Minibinder design against succinoglycan biosynthesis protein ExoI

The target was succinoglycan biosynthesis protein ExoI from Mesorhizobium, or possibly one domain of it.

Target sequence: MITRAALLLATAALISSSAAATPLVGIPSVIDGDTIEIHGQRIRLNGIDAPESAQLCLDAAGKKYRCGQRASLTLADFLEAHRPISCIEVDRDQFRRMVAVCTAGGIDIGEWMVRKGYAVDWPKYSAGFYAKAETDARTAKRGLWAGSFDRPWEWRKQMTVQ

Starting minibinder: MRALMGFALYILEYYGLSPEEFKAYLERMVEIMLEDKDDDDPYGSPVTDEEMDEFFRIARNRFKDNKEMLDFLDRLERELKRR

Folding the sequences together gives this model.
Amino acid sequence: MITRAALLLATAALISSSAAATPLVGIPSVIDGDTIEIHGQRIRLNGIDAPESAQLCLDAAGKKYRCGQRASLTLADFLEAHRPISCIEVDRDQFRRMVAVCTAGGIDIGEWMVRKGYAVDWPKYSAGFYAKAETDARTAKRGLWAGSFDRPWEWRKQMTVQ
Amino acid sequence: MRALMGFALYILEYYGLSPEEFKAYLERMVEIMLEDKDDDDPYGSPVTDEEMDEFFRIARNRFKDNKEMLDFLDRLERELKRR
């Protein structure tokens, strides 16, 4: 229906009284599968959750592999081919890292990670917005979905309950 | 839940969702906001009354010619402000 970038830019400017209304554009470095950094600004990709760096998953044969590392490397390879990227802040909490939606060559990076099976939709922060991309990855048995894994937020709770 | 409302505004502006699609998205958003009991929320800034008012002002302006959507937004705002 409405896809006009001009309207979106005007709305973003009205929402923020700070630089958050202006996209942060640059060449990222990858911290992990859902976290990047541009010019020293740490950025969390909103609405998705990737396996933690220490997380292990099971592949199709039932063997353990470093799925968090695989996700980070997959993101890094994708971003190598699609630079620079543009990030729009969705949370203005000044005391935390930036939470944003980032695009590379018109592609929503978070959606791409989910559709490729290297991250999952995080309904608490997306209201299910990436669920279709996740279903696509699951039915095609891509990445994480070729085997079995704990959802990262569940894995993190297991690590903190000890 | 500031990030969740901020993302809703992003979706409204950047993804050309139909009114029906956006309505369904907002219903899921409100369900999540009303049931938020998660103590380990890494982005857990509460939404202020001013931020909530601004969200609904933007949404109403976007759908100012759509009475069904305006009635829906009125209902959602009442639900959220009642807690």

All structures and binding effects described here were predicted by computation, and none was measured in a laboratory.

Trial 1 made the binder replacement P42->E, and the variant was predicted to bind far more tightly than the starting design. In this loop, P42 had offered only a backbone hydrogen bond to target R96. E42 instead lay against target W122, hydrogen-bonded through its backbone to Y125 and formed a salt bridge with R156. Binder D40 gained a backbone hydrogen bond to target K124, and binder Y43 gained hydrogen bonds to target N46 and G47, while binder D41 lost its bond to Y125. Proline is rigid and lacks a backbone NH, so removing it probably let the whole loop settle onto the target. The replacement was carried forward.

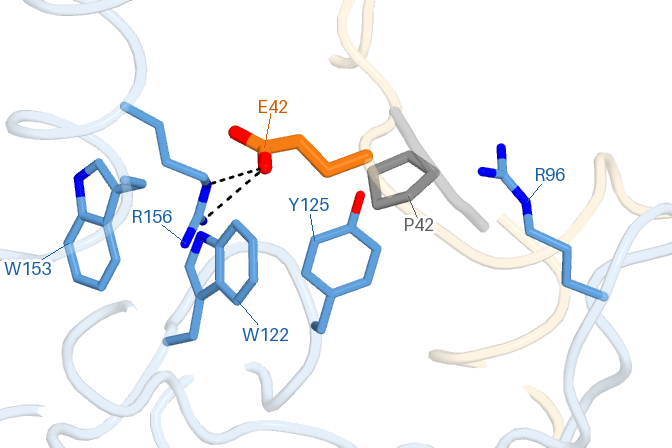
P42->E, with the old side chain in gray, the new one in orange, and target R96, W122, Y125, W153 and R156 in blue. Each close-up shows one of several predicted models, with close polar atoms joined by dashes; a bond that most other predictions lack is treated as absent in the text.

In trial 2, predicted binding with Y43->V worsened relative to the best design so far. Valine preserved this loop position's packing with target V99, W122 and Y125, but lost the contact with R44 and the hydrogen bonds to N46 and the G47 backbone. It was probably too short for the site, and it had no hydroxyl for those polar partners. Y43 stayed.

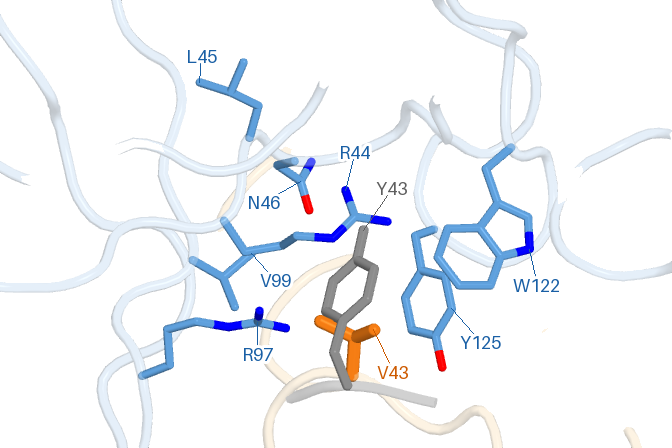
Y43->V, with target R44, N46, V99, W122 and Y125.

Trial 3 set the Y43->H variant against the best design so far, and its computed binding was inferior. Histidine still touched target R44, V99, W122 and Y125, yet made none of tyrosine's hydrogen bonds, and binder E42 lost its backbone bond to Y125. An aromatic ring alone therefore seemed insufficient without tyrosine's reach and hydroxyl. The replacement was dropped.

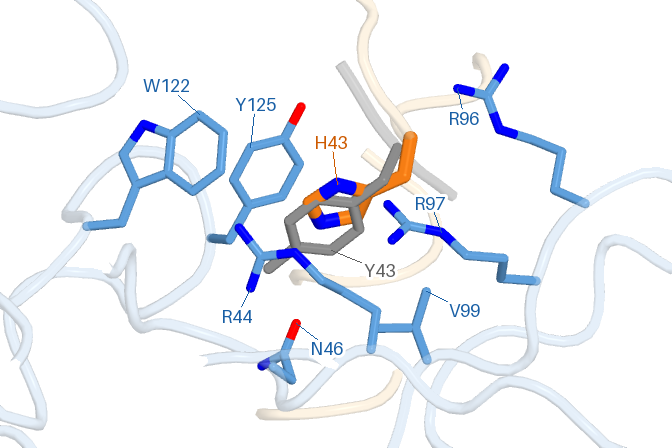
Y43->H, among target R44, N46, V99, W122 and Y125.

When trial 4 introduced D49->E, the prediction was steady binding. Neither acidic residue at this position in helix 3 made lasting contact with the target, so the extra methylene presumably had nothing to act on. D49 was retained.

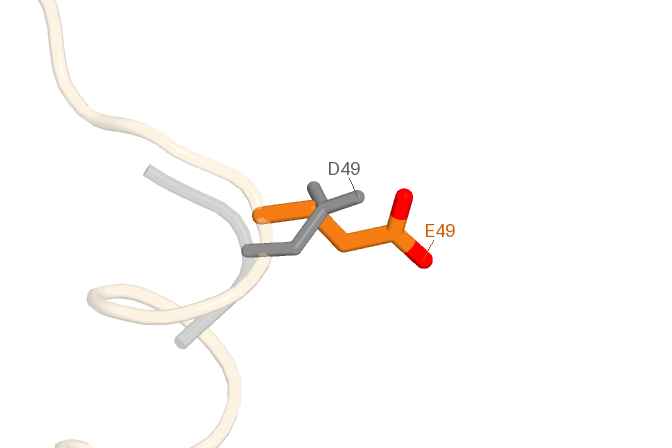
D49->E, with no target residue near enough to be drawn.

Given I32->W in trial 5, binding was expected to be essentially unaltered. From helix 2, isoleucine had rested against target K124 and A127, whereas tryptophan met P123 and K124. The larger side chain seemed to trade one patch of surface for another with no net benefit, and I32 stayed.

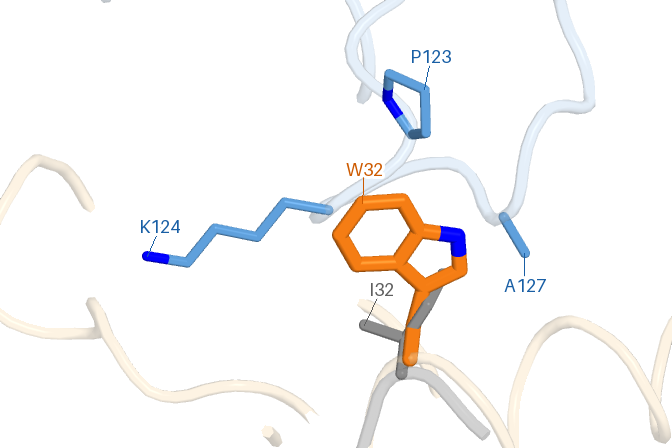
I32->W, beside target P123, K124 and A127.

Trial 6 compared D36->Y with the best design so far, and the variant was predicted to bind more tightly. D36, in helix 2, had formed a salt bridge with target K124, and tyrosine packed against that lysine instead. Binder E42 also gained packing with target Y125, although binder D41 lost its salt bridge to K124 and binder S45 a hydrogen bond to target D91. Lysine has a long hydrocarbon stem, and covering it with a ring may have been worth more than pairing with its charge. Y36 was carried forward alongside E42.

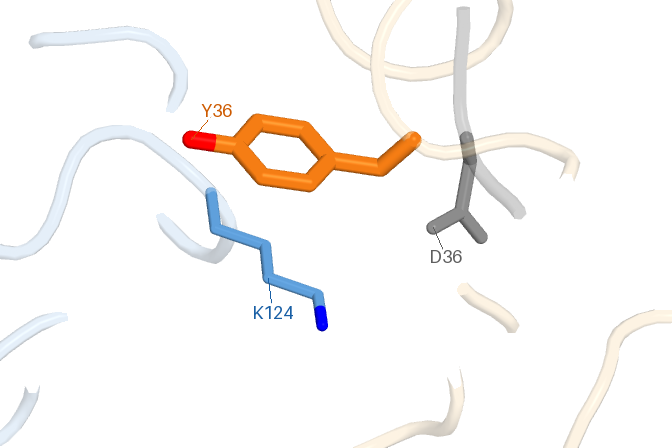
D36->Y, next to target K124.

In trial 7, modelled binding with I32->V held. Valine kept this helix 2 position in contact with target K124 and A127 but no longer reached P123. Together with the tryptophan result, this suggested a site tolerant of hydrophobic side chains of quite different sizes. I32 was kept.

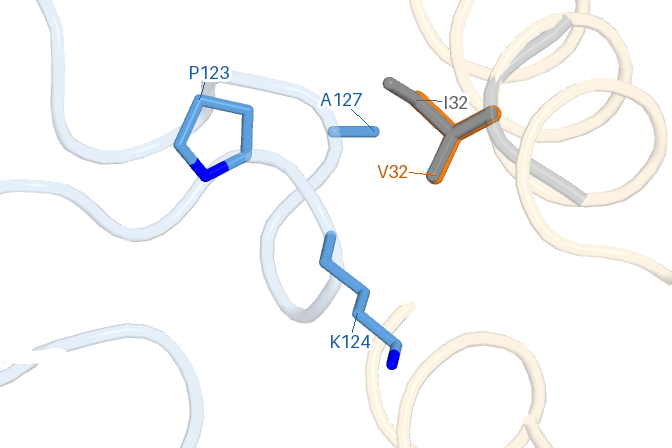
I32->V, with target P123, K124 and A127.

Trial 8 set Y15->K against the best design so far, and predicted binding was about the same. The loop tyrosine had hydrogen-bonded to target D108 and leaned on F129. Lysine formed a salt bridge with D108 and still touched F129, so its amine and aliphatic stem plausibly stood in for the hydroxyl and ring. Y15 remained.

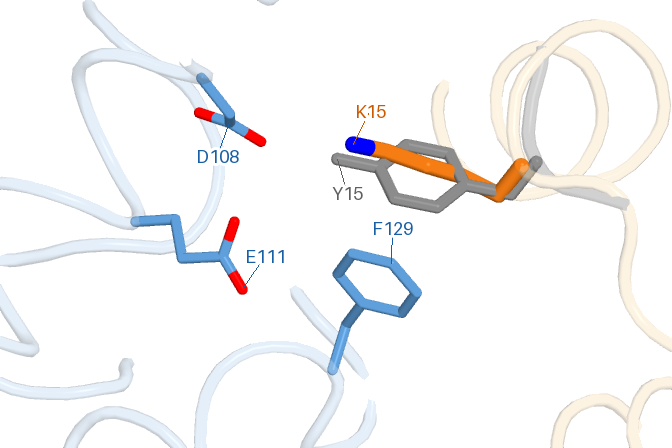
Y15->K, near target D108, E111 and F129.

Introducing D39->P in trial 9 gave a prediction of looser binding. D39 had only grazed target K124, and proline made no lasting contact. Elsewhere, binder I32 lost target P123, while binder S45 regained a hydrogen bond to target D91. These small changes did not clearly explain the result, though proline may have restricted the loop's shape. It was not kept.

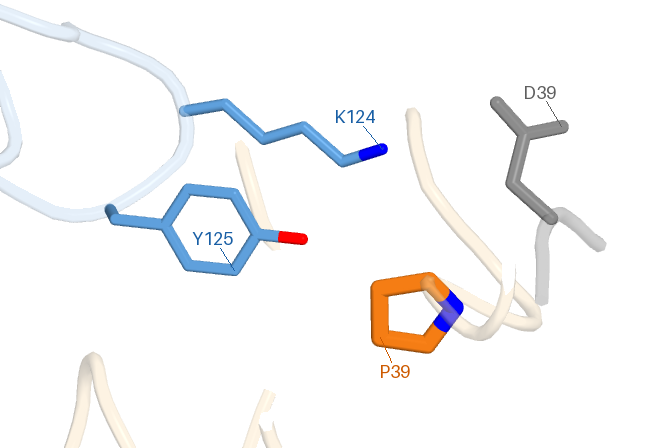
D39->P, with the old binder laid onto the new pose and target K124 and Y125 drawn.

With Y14->H in trial 10, the expectation was largely unchanged binding. Both rings lay against target I88 from helix 1, so the smaller histidine appeared to do the same job. Y14 stayed.

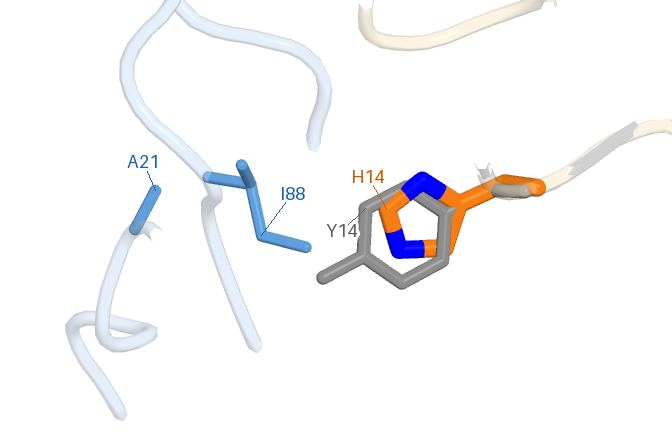
Y14->H, beside target A21 and I88.

Trial 11 compared the reversion E42->P with the best design so far, and the variant was predicted to bind far more weakly. Proline lost the packing with target W122 and Y125 and the backbone hydrogen bond to Y125. The hydrogen bonds from binder D40 to target K124 and from binder Y43 to target N46 went too, and new polar contacts from binder D39 and D41 evidently did not compensate. The E42 salt bridge to target R156 was no longer seen even before this replacement, which suggested that backbone geometry and packing mattered more than charge. E42 was retained.

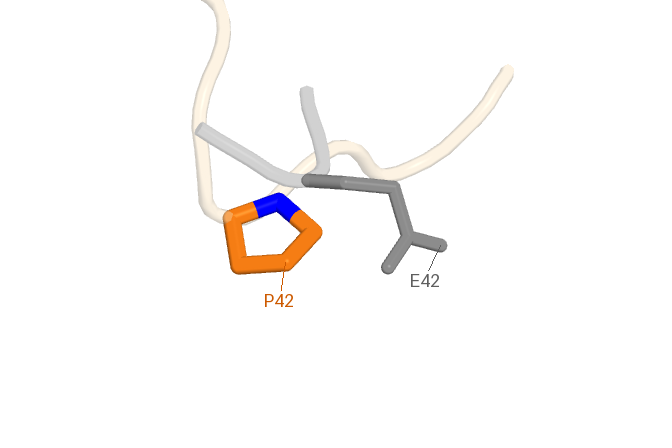
E42->P, with the old binder laid onto the new pose and no target residue close enough to be drawn.

In trial 12, computed binding with Y14->M held steady. Methionine only brushed target I88, where tyrosine had packed against it, hinting that this helix 1 contact contributed little. The replacement was not adopted.

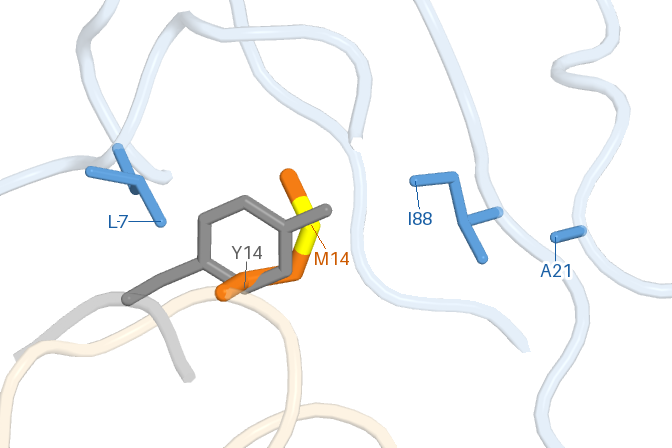
Y14->M, with target L7, A21 and I88.

Trial 13 set the F7->Q variant against the best design so far, and its predicted binding was inferior. From helix 1, F7 had nestled among target V101, S126, F129 and Y130. Glutamine gave up all that packing for a hydrogen bond to target N46, and binder Y25 stopped packing against S126. A polar contact was apparently poor compensation for removing a ring from this largely hydrophobic patch. F7 stayed.

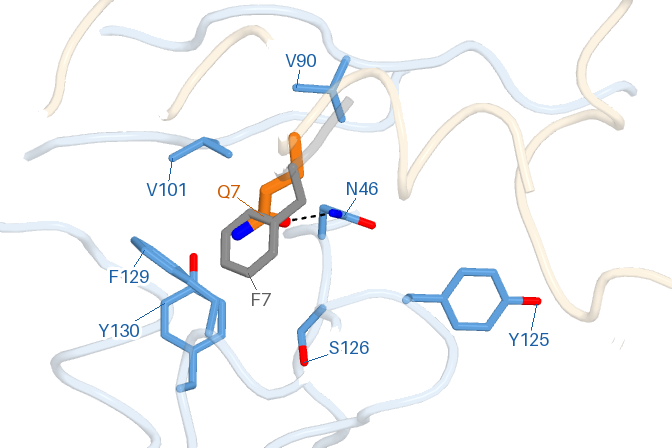
F7->Q, among target N46, V101, S126, F129 and Y130.

When trial 14 introduced M1->I, looser binding was predicted. Both versions of the binder's N-terminal residue touched target K124, but binder I32 lost its contact with target A127. That loss had also occurred without penalty in trials 5 and 8, so the contacts left this result unexplained. M1 was kept.

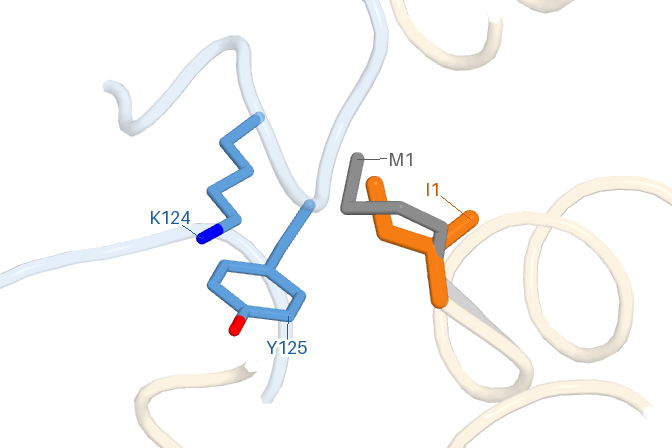
M1->I, next to target K124 and Y125.

Given Y14->S in trial 15, binding was expected to stay about the same. Serine lost the packing with target I88 and found no other stable partner. Since histidine, methionine and serine were all tolerated, this helix 1 position probably lay at the dispensable edge of the interface. Y14 remained.

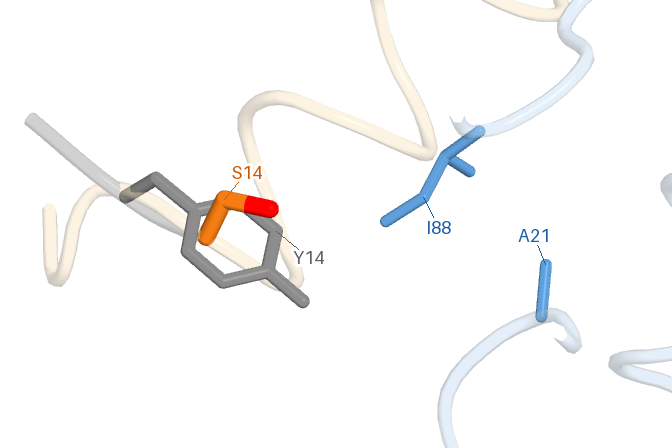
Y14->S, with target A21 and I88.

Trial 16 compared D40->Y with the best design so far, and the variant was predicted to bind more weakly. The backbone of D40 had hydrogen-bonded to target K124, whereas Y40 merely skimmed it. Binder D39 and D41 picked up polar contacts with that lysine, but binder E42 lost its packing with target W122 and its backbone bond to Y125. The bulky ring seemed to rearrange the loop at the expense of more useful contacts. D40 stayed.

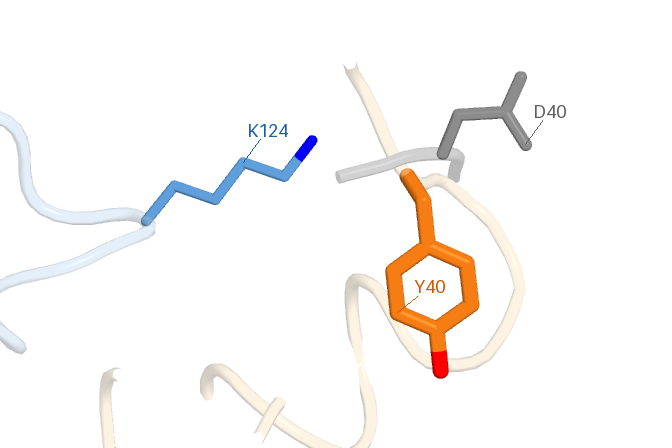
D40->Y, beside target K124.

In trial 17, modelled binding with G44->Y worsened. The loop glycine had made only glancing contact with target D91, D93 and V99. Tyrosine packed against D93, V99 and Y125, but the binder shifted on the target, losing the contacts of its Y25, I32 and D40 that respectively packed against S126, covered A127 and hydrogen-bonded to K124. There was probably too little room for a ring in the original pose. G44 was retained.

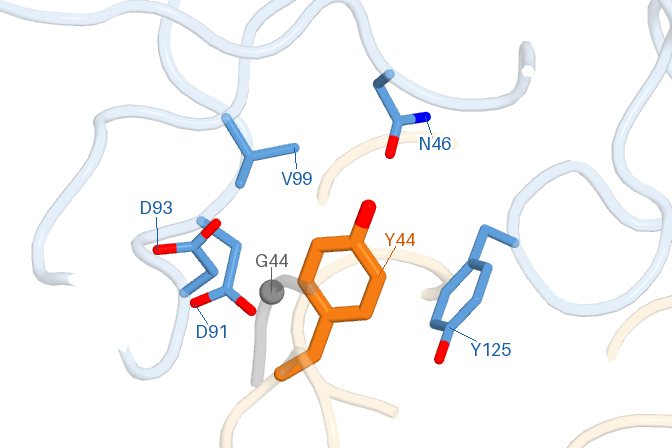
G44->Y, with target N46, D91, D93, V99 and Y125.

Trial 18 set S45->M against the best design so far, and its computed binding was inferior. This loop serine had hydrogen-bonded through its own backbone to target D91, and also to the backbone of target R92. Methionine lay against target D93 and Q94 instead, and the pose moved. Despite new contacts from binder M1, L4 and D39, binder D40 and E42 lost their backbone bonds to target K124 and Y125, and E42 left W122. A small polar residue likely helped keep the loop in register. S45 stayed.

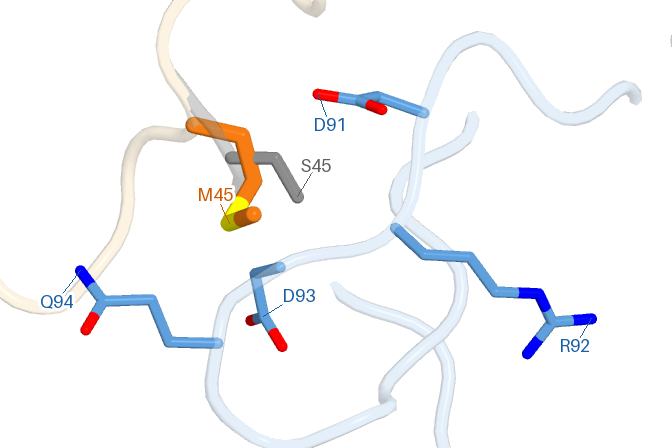
S45->M, near target D91, R92, D93 and Q94.

The best design overall was that of trial 6, carrying Y36 and E42 through the replacements D36->Y/P42->E. It was predicted to bind far better than the starting design, and its interface was modelled with confidence.

Final sequence: MRALMGFALYILEYYGLSPEEFKAYLERMVEIMLEYKDDDDEYGSPVTDEEMDEFFRIARNRFKDNKEMLDFLDRLERELKRR

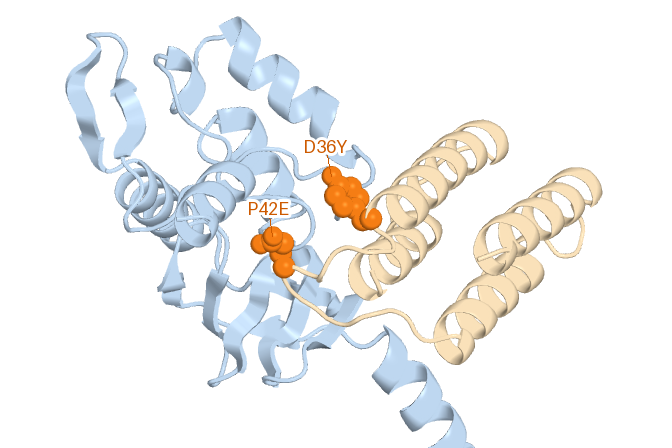
The whole final complex, with the target in pale blue, the binder in pale orange and the side chains from D36->Y/P42->E as orange spheres.

Taken together, the predictions favored a binder whose loop at positions 39 to 45 fitted closely against target W122, K124 and Y125. The largest effect came at binder position 42, where glutamate supplied packing and a backbone hydrogen bond that proline did not. Position 43 did best with tyrosine, which combined ring packing with hydrogen bonds to target N46 and G47. Around these, the predictions preferred aspartate at 39 and 40, glycine at 44 and a small polar serine at 45.

Outside the loop, they favored phenylalanine at binder position 7 against target V101, F129 and Y130, tyrosine over aspartate at 36 against target K124, and methionine over isoleucine at 1. Binder positions 14, 15, 32 and 49 accepted every replacement tried, without gain. The choices to avoid, according to the predictions, were proline at 39 or 42, a smaller residue at 43, a polar side chain in place of the ring at 7, and added bulk at 40, 44 or 45, where new contacts came at the cost of the loop's existing backbone hydrogen bonds.